Student: The target is a bacterial DUF2442 domain-containing protein, with this sequence: MPSLVAVSALPSYYLQVSYEDGTTGKVNLSHLVGQGVFSAWQDVSFFNQVKVGEFGELTWGQGIDLCPDALYLQLTGKSPEEVFPGSSLNSHA

The starting binder is a nanobody, numbered sequentially along its chain: QVQLQESGGGLVQAGGSLRLSCAASGSTISGNMVTWYRQAPGKQREWVATMTSDGTILYASSVEGRFTLSRDNAKNTVYLQMNSLKPEDTAVYYCNLVIDIVSYWGQGTQVTVSS

Modelled complex:
């Protein structure tokens, strides 16, 4: 899997993301705002604090994380077999 | 509220077996991506195995043939069966559930493999 290298908040609950393979994209999170732990995003200054965490995740801390791998698949339309580290075990011997 | 509880860790001799469990509440595991990671002291977190949303199972090369993922939908639980354990498998094992792009983590369970 390409690693997430950058994330920044944009207006209207979008994020801009960049991956090490040069992939970039925007994701709309507005549909989550106010639901459960995402009620914290109603404070826009908190939403803007998103960062790449210690494990390469998109995180706001406090248990509020997004999966960079799932987002990569969503942005690129690729299959899991194409992007997970173990995929080479199935086809390239 | 989505919560994950890992269990099944412990101390085992090399060559032994353990079965880790990751039980979810507040959402179903079926149809969502579940991943096991592990982290040994002083090392980066390492991917171990993933069950994708469509049920495809992928393993890291370091554990393939020794570890098996499975799911029990009635118990809303994913299992990691770990056989032929090695001292190098010593780590805290974390369960990660991804719903859409949102990531939920368990607290981790310690696995210690003595030589």
């Amino acid at each position: 899997m390409p690693s997430l290298v950058a994330v920044s908040a944009l207006p209207s609950y979008y994020l801009q993301v960049s991956y090490e393979d040069g992939t970039t994209g925007k994701v709309n999170l507005s549909h989550l705002v106010g639901q459960g732990v995402f009620s914290a995003w109603q404070d826009v200054s908190f939403f803007n604090q998103v960062k790449v965490g210690e494990f390469g995740e998109l995180t706001w801390g406090q248990g509020i994380d997004l999966c960079p791998d799932a987002l990569y698949l969503q942005l690129t339309g690729k299959s899991p077999e194409e992007v997970f580290p173990g995929s080479s075990l199935n086809s390239h011997a | 509220q989505v919560q994950l509880q890992e269990s099944g860790g412990g101390l085992v001799q090399a060559g032994g077996s353990l079965r880790l469990s990751c039980a979810a509440s507040g959402s179903t595991i079926s149809g969502n991506m579940v991943t096991w990671y592990r982290q040994a002291p002083g090392k980066q977190r390492e991917w171990v195995a993933t069950m994708t949303s469509d049920g495809t199972i992928l393993y890291a090369s370091s554990v393939e043939g020794r570890f098996t993922l499975s799911r029990d939908n009635a118990k809303n639980t994913v299992y990691l069966q770990m056989n032929s354990l090695k001292p190098e498998d010593t780590a805290v094992y974390y369960c990660n559930l991804v719903i859409d792009i949102v990531s939920y983590w368990g607290q981790g369970t310690q696995v210690t493999v003595s030589s």

Tutor: All the structures and binding outcomes here are computed predictions, not measurements.

Student: The first candidate carries M33W in CDR1 and D100I in CDR3. Binder M33 grazes target C67 and A70, while D100 lightly touches target H31, A70 and Q74. What happens?

Tutor: The pair is predicted to impair binding greatly, and no reliable complex emerges. Tryptophan may be too bulky, or isoleucine may suit the polar neighbours poorly. The starting design remains the baseline.

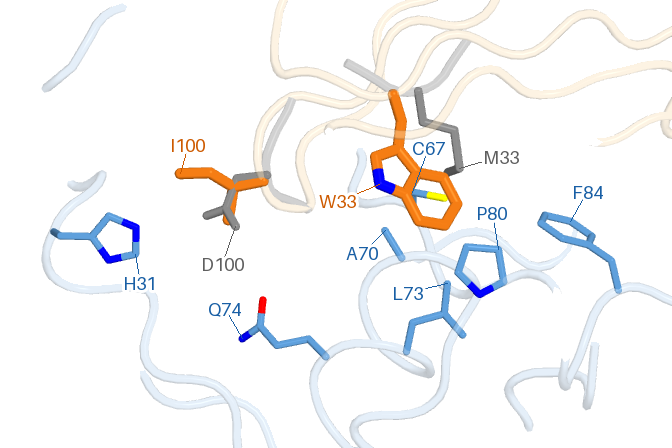
M33W and D100I near target H31, C67, A70 and Q74, with old side chains gray, new ones orange and target residues blue. Throughout, dashed lines are the polar contacts of just the one model drawn; the discussion ignores those that don't recur across predictions.

Student: What about L58F with I101L? In CDR2, L58 rests against target P80 and F84. In CDR3, I101 contacts target L66, A70 and L71 and makes a backbone hydrogen bond with C67.

Tutor: Predicted affinity is higher, and both mutations enter the baseline. F58 adds target E81 to its contacts. L101 keeps the backbone bond, A70 and L71, and trades L66 for V27 and Q74. Elsewhere, binder D100 gains a hydrogen bond to target H31, though S103 loses its packing against target C67 and D54 comes near the like-charged target E81. Better filling of two hydrophobic patches is plausible, but neither mutation can take sole credit.

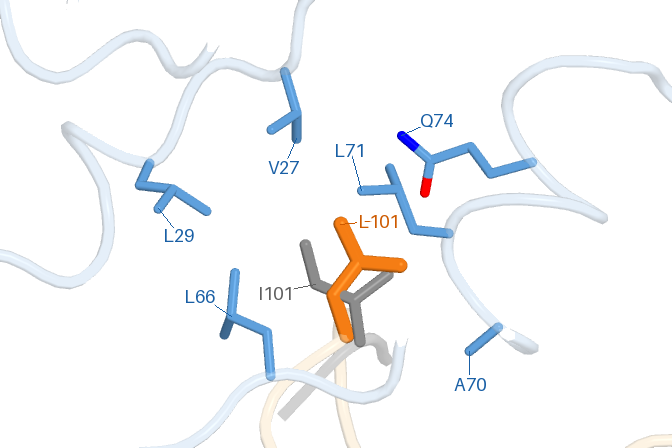
I101L among target V27, L66, A70, L71 and Q74.

Student: And F58I with S103A? F58 covers target P80, E81 and F84, and S103 in CDR3 pairs its backbone with target D65.

Tutor: Predicted affinity falls sharply, with no dependable pose, so the baseline holds. Isoleucine lacks the flat ring, and alanine may alter the loop despite being able to make the same backbone bond. Either could be responsible.

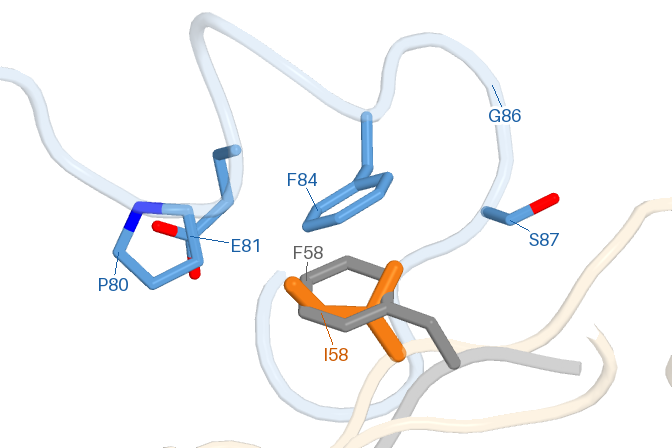
F58I beside target P80, E81 and F84.

Student: How does I57T fare? That CDR2 isoleucine has no consistent contact with the target.

Tutor: It is predicted to improve binding and joins the baseline. T57 makes no consistent contact either, but the close approach of binder D54 to target E81 disappears. A small loop adjustment may relieve that repulsion between negative charges.

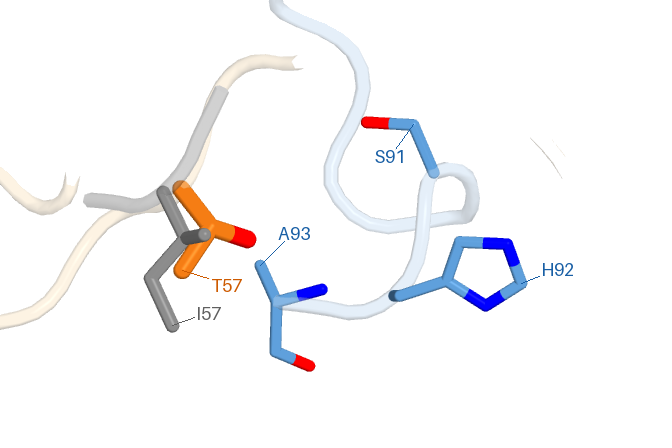
I57T with target S91, H92 and A93.

Student: Suppose we combine T56H and V102R. T56 in CDR2 just brushes target E81, and V102 in CDR3 sits against target F38 and L66.

Tutor: This is predicted to impair binding severely, and the binder finds no clear placement. A long, charged arginine probably suits that hydrophobic patch badly, although the histidine may contribute. Neither is kept.

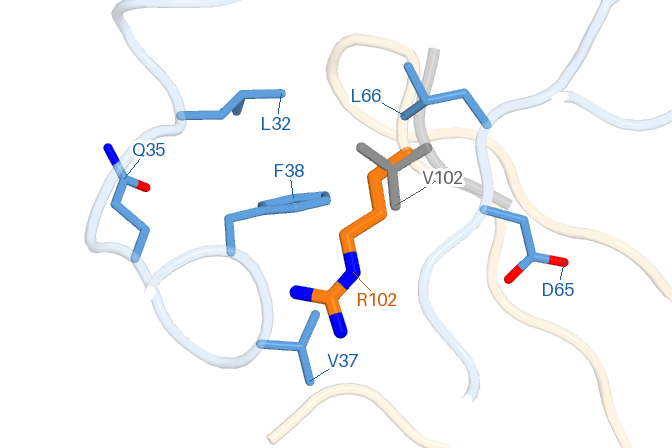
V102R near target L32, F38 and L66.

Student: F58Y adds just a hydroxyl to the ring lying against target P80, E81 and F84. What does that do?

Tutor: Predicted affinity is much lower, so F58 stays. Tyrosine retains all those neighbours and also reaches target S87, so the contacts don't explain the loss. Perhaps the hydroxyl gives up water without finding a good hydrogen-bond partner.

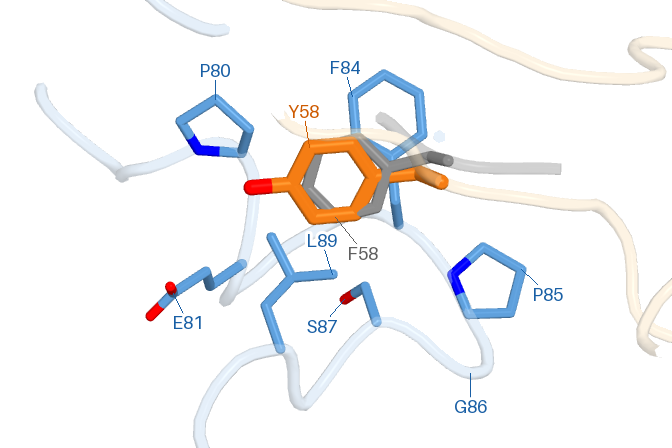
F58Y with target P80, E81, F84 and S87.

Student: What about T50M and D100P? T50 in CDR2 touches target F84, while D100 lies against target H31 and hydrogen-bonds to it.

Tutor: Together they are predicted to impair binding heavily, leaving no credible pose, and both are dropped. Proline removes the carboxylate and restricts the backbone, while methionine might crowd F84. Their effects can't be separated.

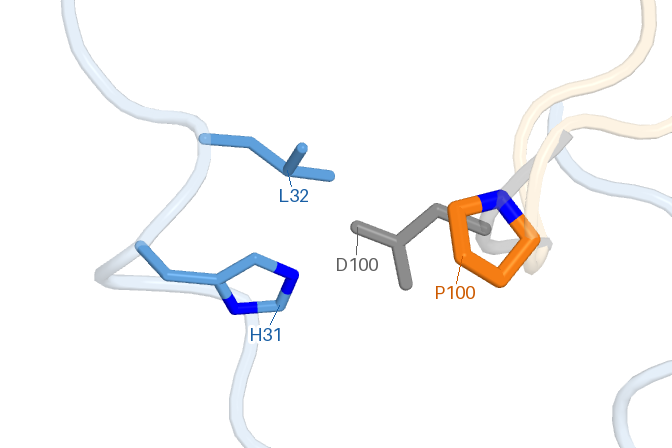
D100P beside target H31 and L32.

Student: Take Y59N with S103G. Y59 in CDR2 skims target P85. S103 touches target D65, pairs with its backbone, and also hydrogen-bonds to the backbone of target C67.

Tutor: There is a large drop in predicted affinity, and the complex is poorly defined. Glycine may loosen the segment that pairs with the target's strand, and losing the tyrosine might unsettle CDR2. The baseline is unchanged.

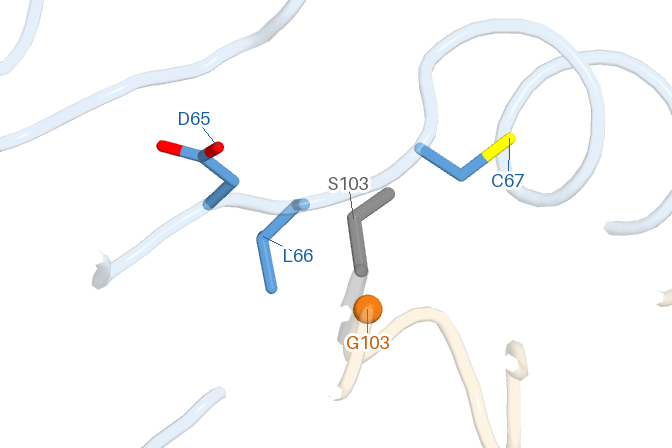
S103G alongside target D65, L66 and C67.

Student: And V98P alone? That CDR3 valine leans on target C67.

Tutor: It is predicted to impair binding greatly, with no convincing pose, so valine stays. Proline lacks a backbone NH and has few conformations available, which could distort the loop leading into binder residues 101 to 103.

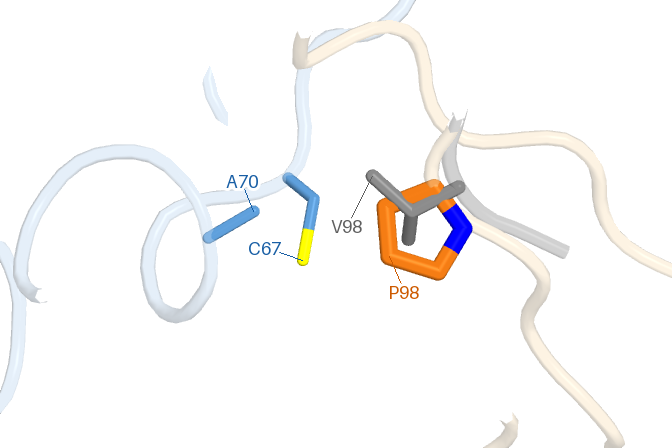
V98P near target C67 and A70.

Student: What of F58H with V102F? F58 meets target P80, E81 and F84, and V102 meets target F38 and L66.

Tutor: Predicted affinity is far lower, and no stable arrangement is modelled. Histidine offers a smaller, more polar ring, while phenylalanine may overfill the valine's space. Either might account for it, and neither is retained.

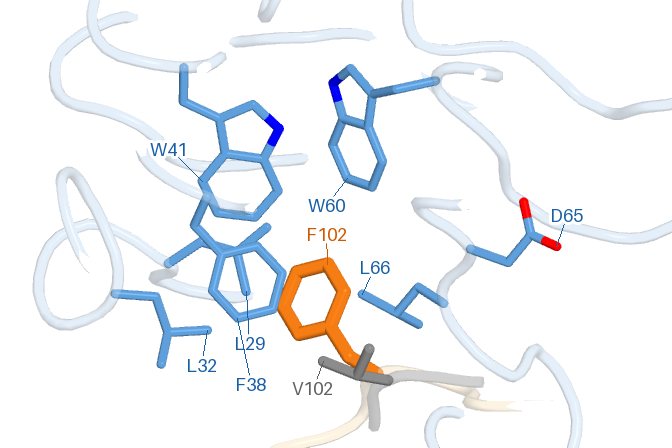
V102F among target L32, F38, W41 and L66.

Student: How about I29V with T52V? I29 in CDR1 makes no lasting target contact, and T52 in CDR2 touches target P80.

Tutor: These are predicted to improve binding, and both pass into the baseline. V29 still makes no lasting contact, and V52 still touches P80. Replacing a hydroxyl with a methyl may suit proline's nonpolar ring, but an indirect effect of V29 is also possible.

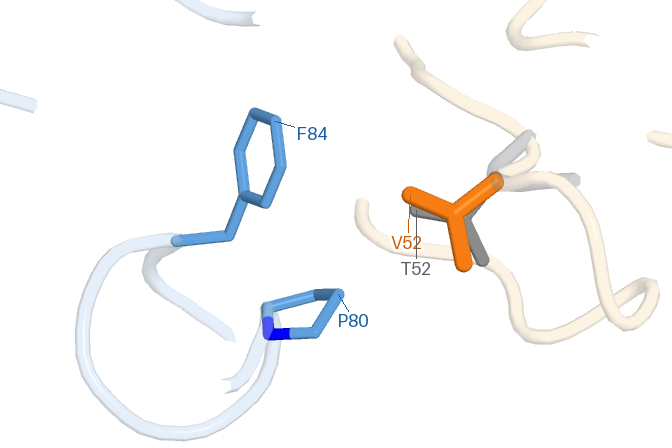
T52V beside target P80 and F84.

Student: What does F58A do, given that the ring spans target P80, E81 and F84?

Tutor: Predicted affinity drops steeply, so the baseline stands. Alanine touches only F84, losing P80 and E81. A methyl group is probably too small to cover this surface.

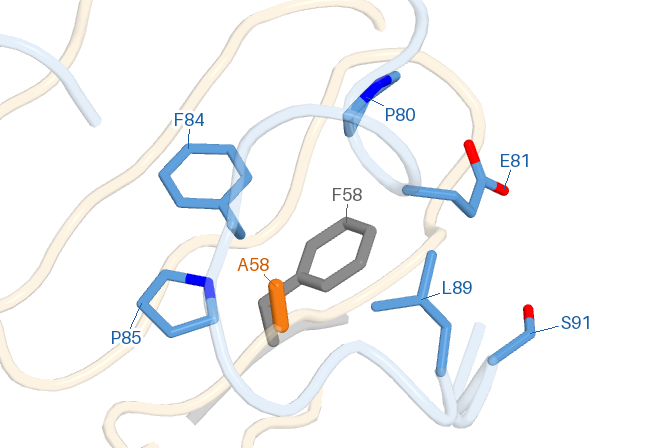
F58A with target P80, E81 and F84.

Student: And M33I? Binder M33 now rests against target A70.

Tutor: That mutation is predicted to impair binding strongly, giving no trustworthy pose, and is discarded. Both residues are hydrophobic, so shape probably matters: methionine's slender, flexible chain may fit where a branched one cannot.

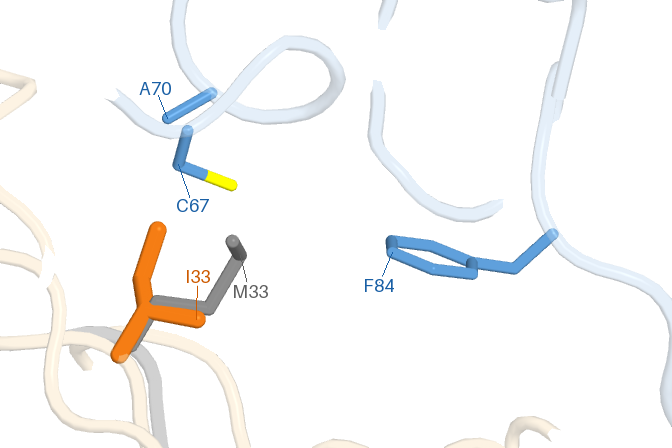
M33I laid onto the earlier design's pose, near target C67, A70 and F84.

Student: What about T56V? The threonine only grazes target E81 and S91.

Tutor: Predicted affinity is essentially unchanged, and the baseline keeps T56. Valine brushes target E81 and L89, while binder S103 gains a hydrogen bond to the backbone of target C67. Position 56 seems peripheral enough to accept either of these similarly shaped residues.

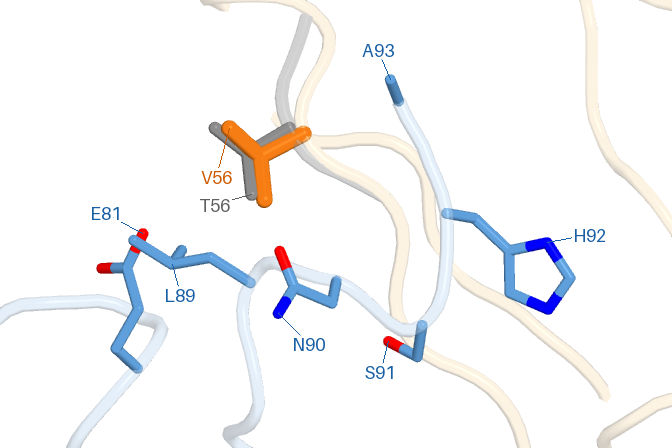
T56V near target E81, L89 and S91.

Student: How does F58M compare, with methionine replacing the ring against target P80, E81 and F84?

Tutor: Its predicted affinity is much lower, with the pose left uncertain, so F58 is retained. Hydrophobicity alone appears insufficient, and a flexible chain may cover this patch less well than a rigid ring.

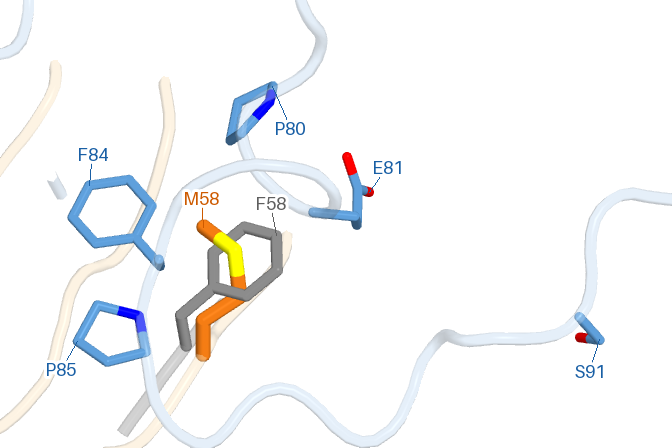
F58M beside target P80, E81 and F84.

Student: Consider T57S with S103V. T57 lightly touches target N90, and S103 contacts target D65 and pairs with its backbone.

Tutor: The combination is predicted to impair binding substantially and is set aside. S57 has no regular contact. V103 keeps its D65 interactions and adds target L66 and C67, but binder M33 loses its packing against target A70, and D100 against target H31. Local gains may shift the binder at a cost elsewhere, though the cause isn't isolated.

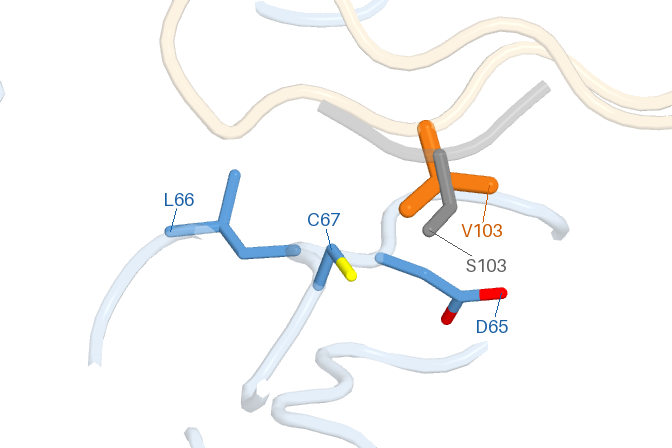
S103V alongside target D65, L66 and C67.

Student: And Y59G with V102S? Y59 has a glancing contact with target P85, while V102 nestles against target F38 and L66.

Tutor: Predicted affinity is far lower, so neither carries forward. G59 skims target P85, G86 and L89. S102 keeps F38 but loses L66, although binder S103 now touches target L66 and C67. Serine probably covers the hydrophobic patch poorly, and glycine may also loosen CDR2.

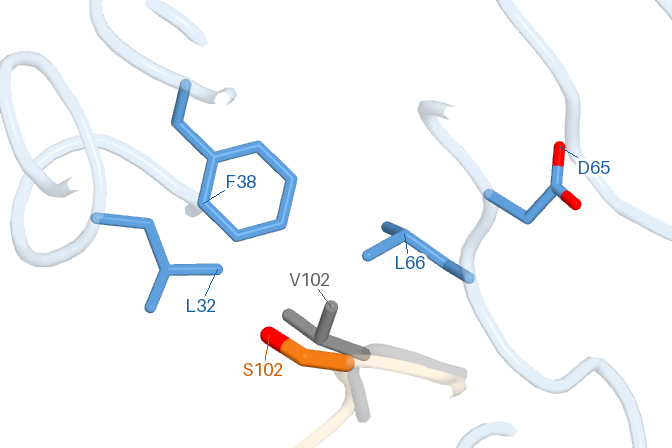
V102S near target L32, F38 and L66.

Student: What happens with F58I by itself, at the contact with target P80, E81 and F84?

Tutor: It is predicted to impair binding severely, with no reliable pose, and F58 remains. In this baseline the loss needs no help from S103A. Leucine was accommodated in the starting design, so isoleucine's branching next to the backbone may be a problem beyond the missing ring.

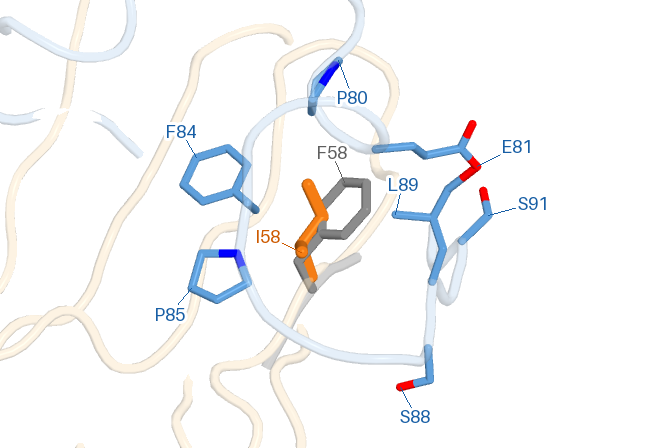
F58I with target P80, E81, F84 and P85.

Student: What about V52T with L101F? V52 touches target P80. L101 contacts target A70, L71 and Q74 and has the backbone bond with C67.

Tutor: Predicted affinity falls a long way, no clear complex forms, and the baseline stays. Earlier baselines accommodated T52, which suggests that phenylalanine crowds the site at 101, but this pair doesn't prove it.

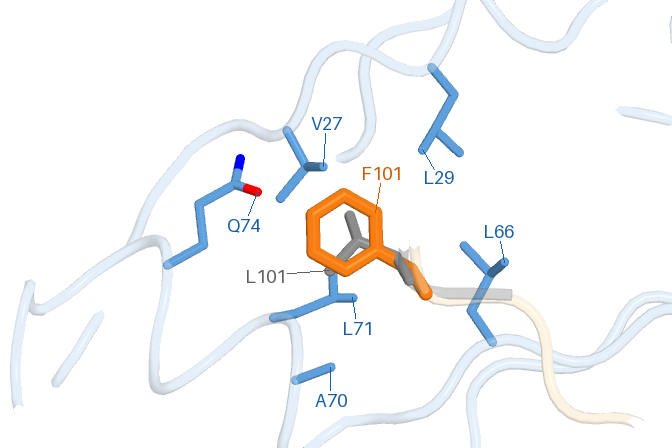
L101F among target V27, A70, L71 and Q74.

Student: Which design is best overall?

Tutor: The baseline carrying I29V, T52V, I57T, L58F and I101L. Its predicted affinity is much higher than the starting design's, and its interface is modelled with confidence. Its sequence is: QVQLQESGGGLVQAGGSLRLSCAASGSTVSGNMVTWYRQAPGKQREWVATMVSDGTTFYASSVEGRFTLSRDNAKNTVYLQMNSLKPEDTAVYYCNLVIDLVSYWGQGTQVTVSS

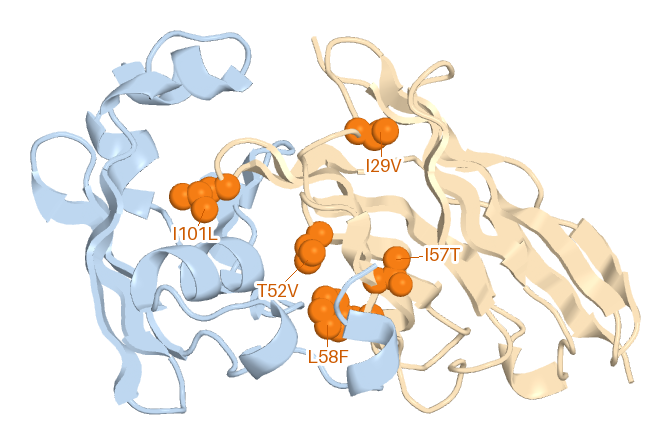
The final complex, with the target pale blue, the binder pale orange and side chains that differ from the start as orange spheres.

Student: So what does this target want from a binder?

Tutor: The predictions favor two main contact areas. In one, CDR3 runs along the target's strand and adjoining loop, with backbone hydrogen bonds from binder S103 to target D65 and from L101 to target C67. Medium-sized aliphatic side chains suit this region: binder V98 against target C67, L101 against A70 and L71, and V102 against F38 and L66. Nearby, binder D100 supplies a polar partner for target H31, and unbranched M33 meets target A70.

In the other, the target's P80, F84 and P85 call for largely nonpolar cover from binder W47, T50, V52 and F58, while framework R45 lies against target F55. Phenylalanine is favored at 58, where tyrosine, alanine, methionine and isoleucine each lower predicted affinity greatly. Binder position 56 accepts threonine or valine, and threonine is favored over isoleucine at 57.

The predictions argue against proline at 98, isoleucine at 33 and probably negative charge close to target E81. With less certainty, because those mutations came in pairs, they also discourage replacing D100 or S103, putting phenylalanine at 101, and placing bulky, charged or small polar residues at 102.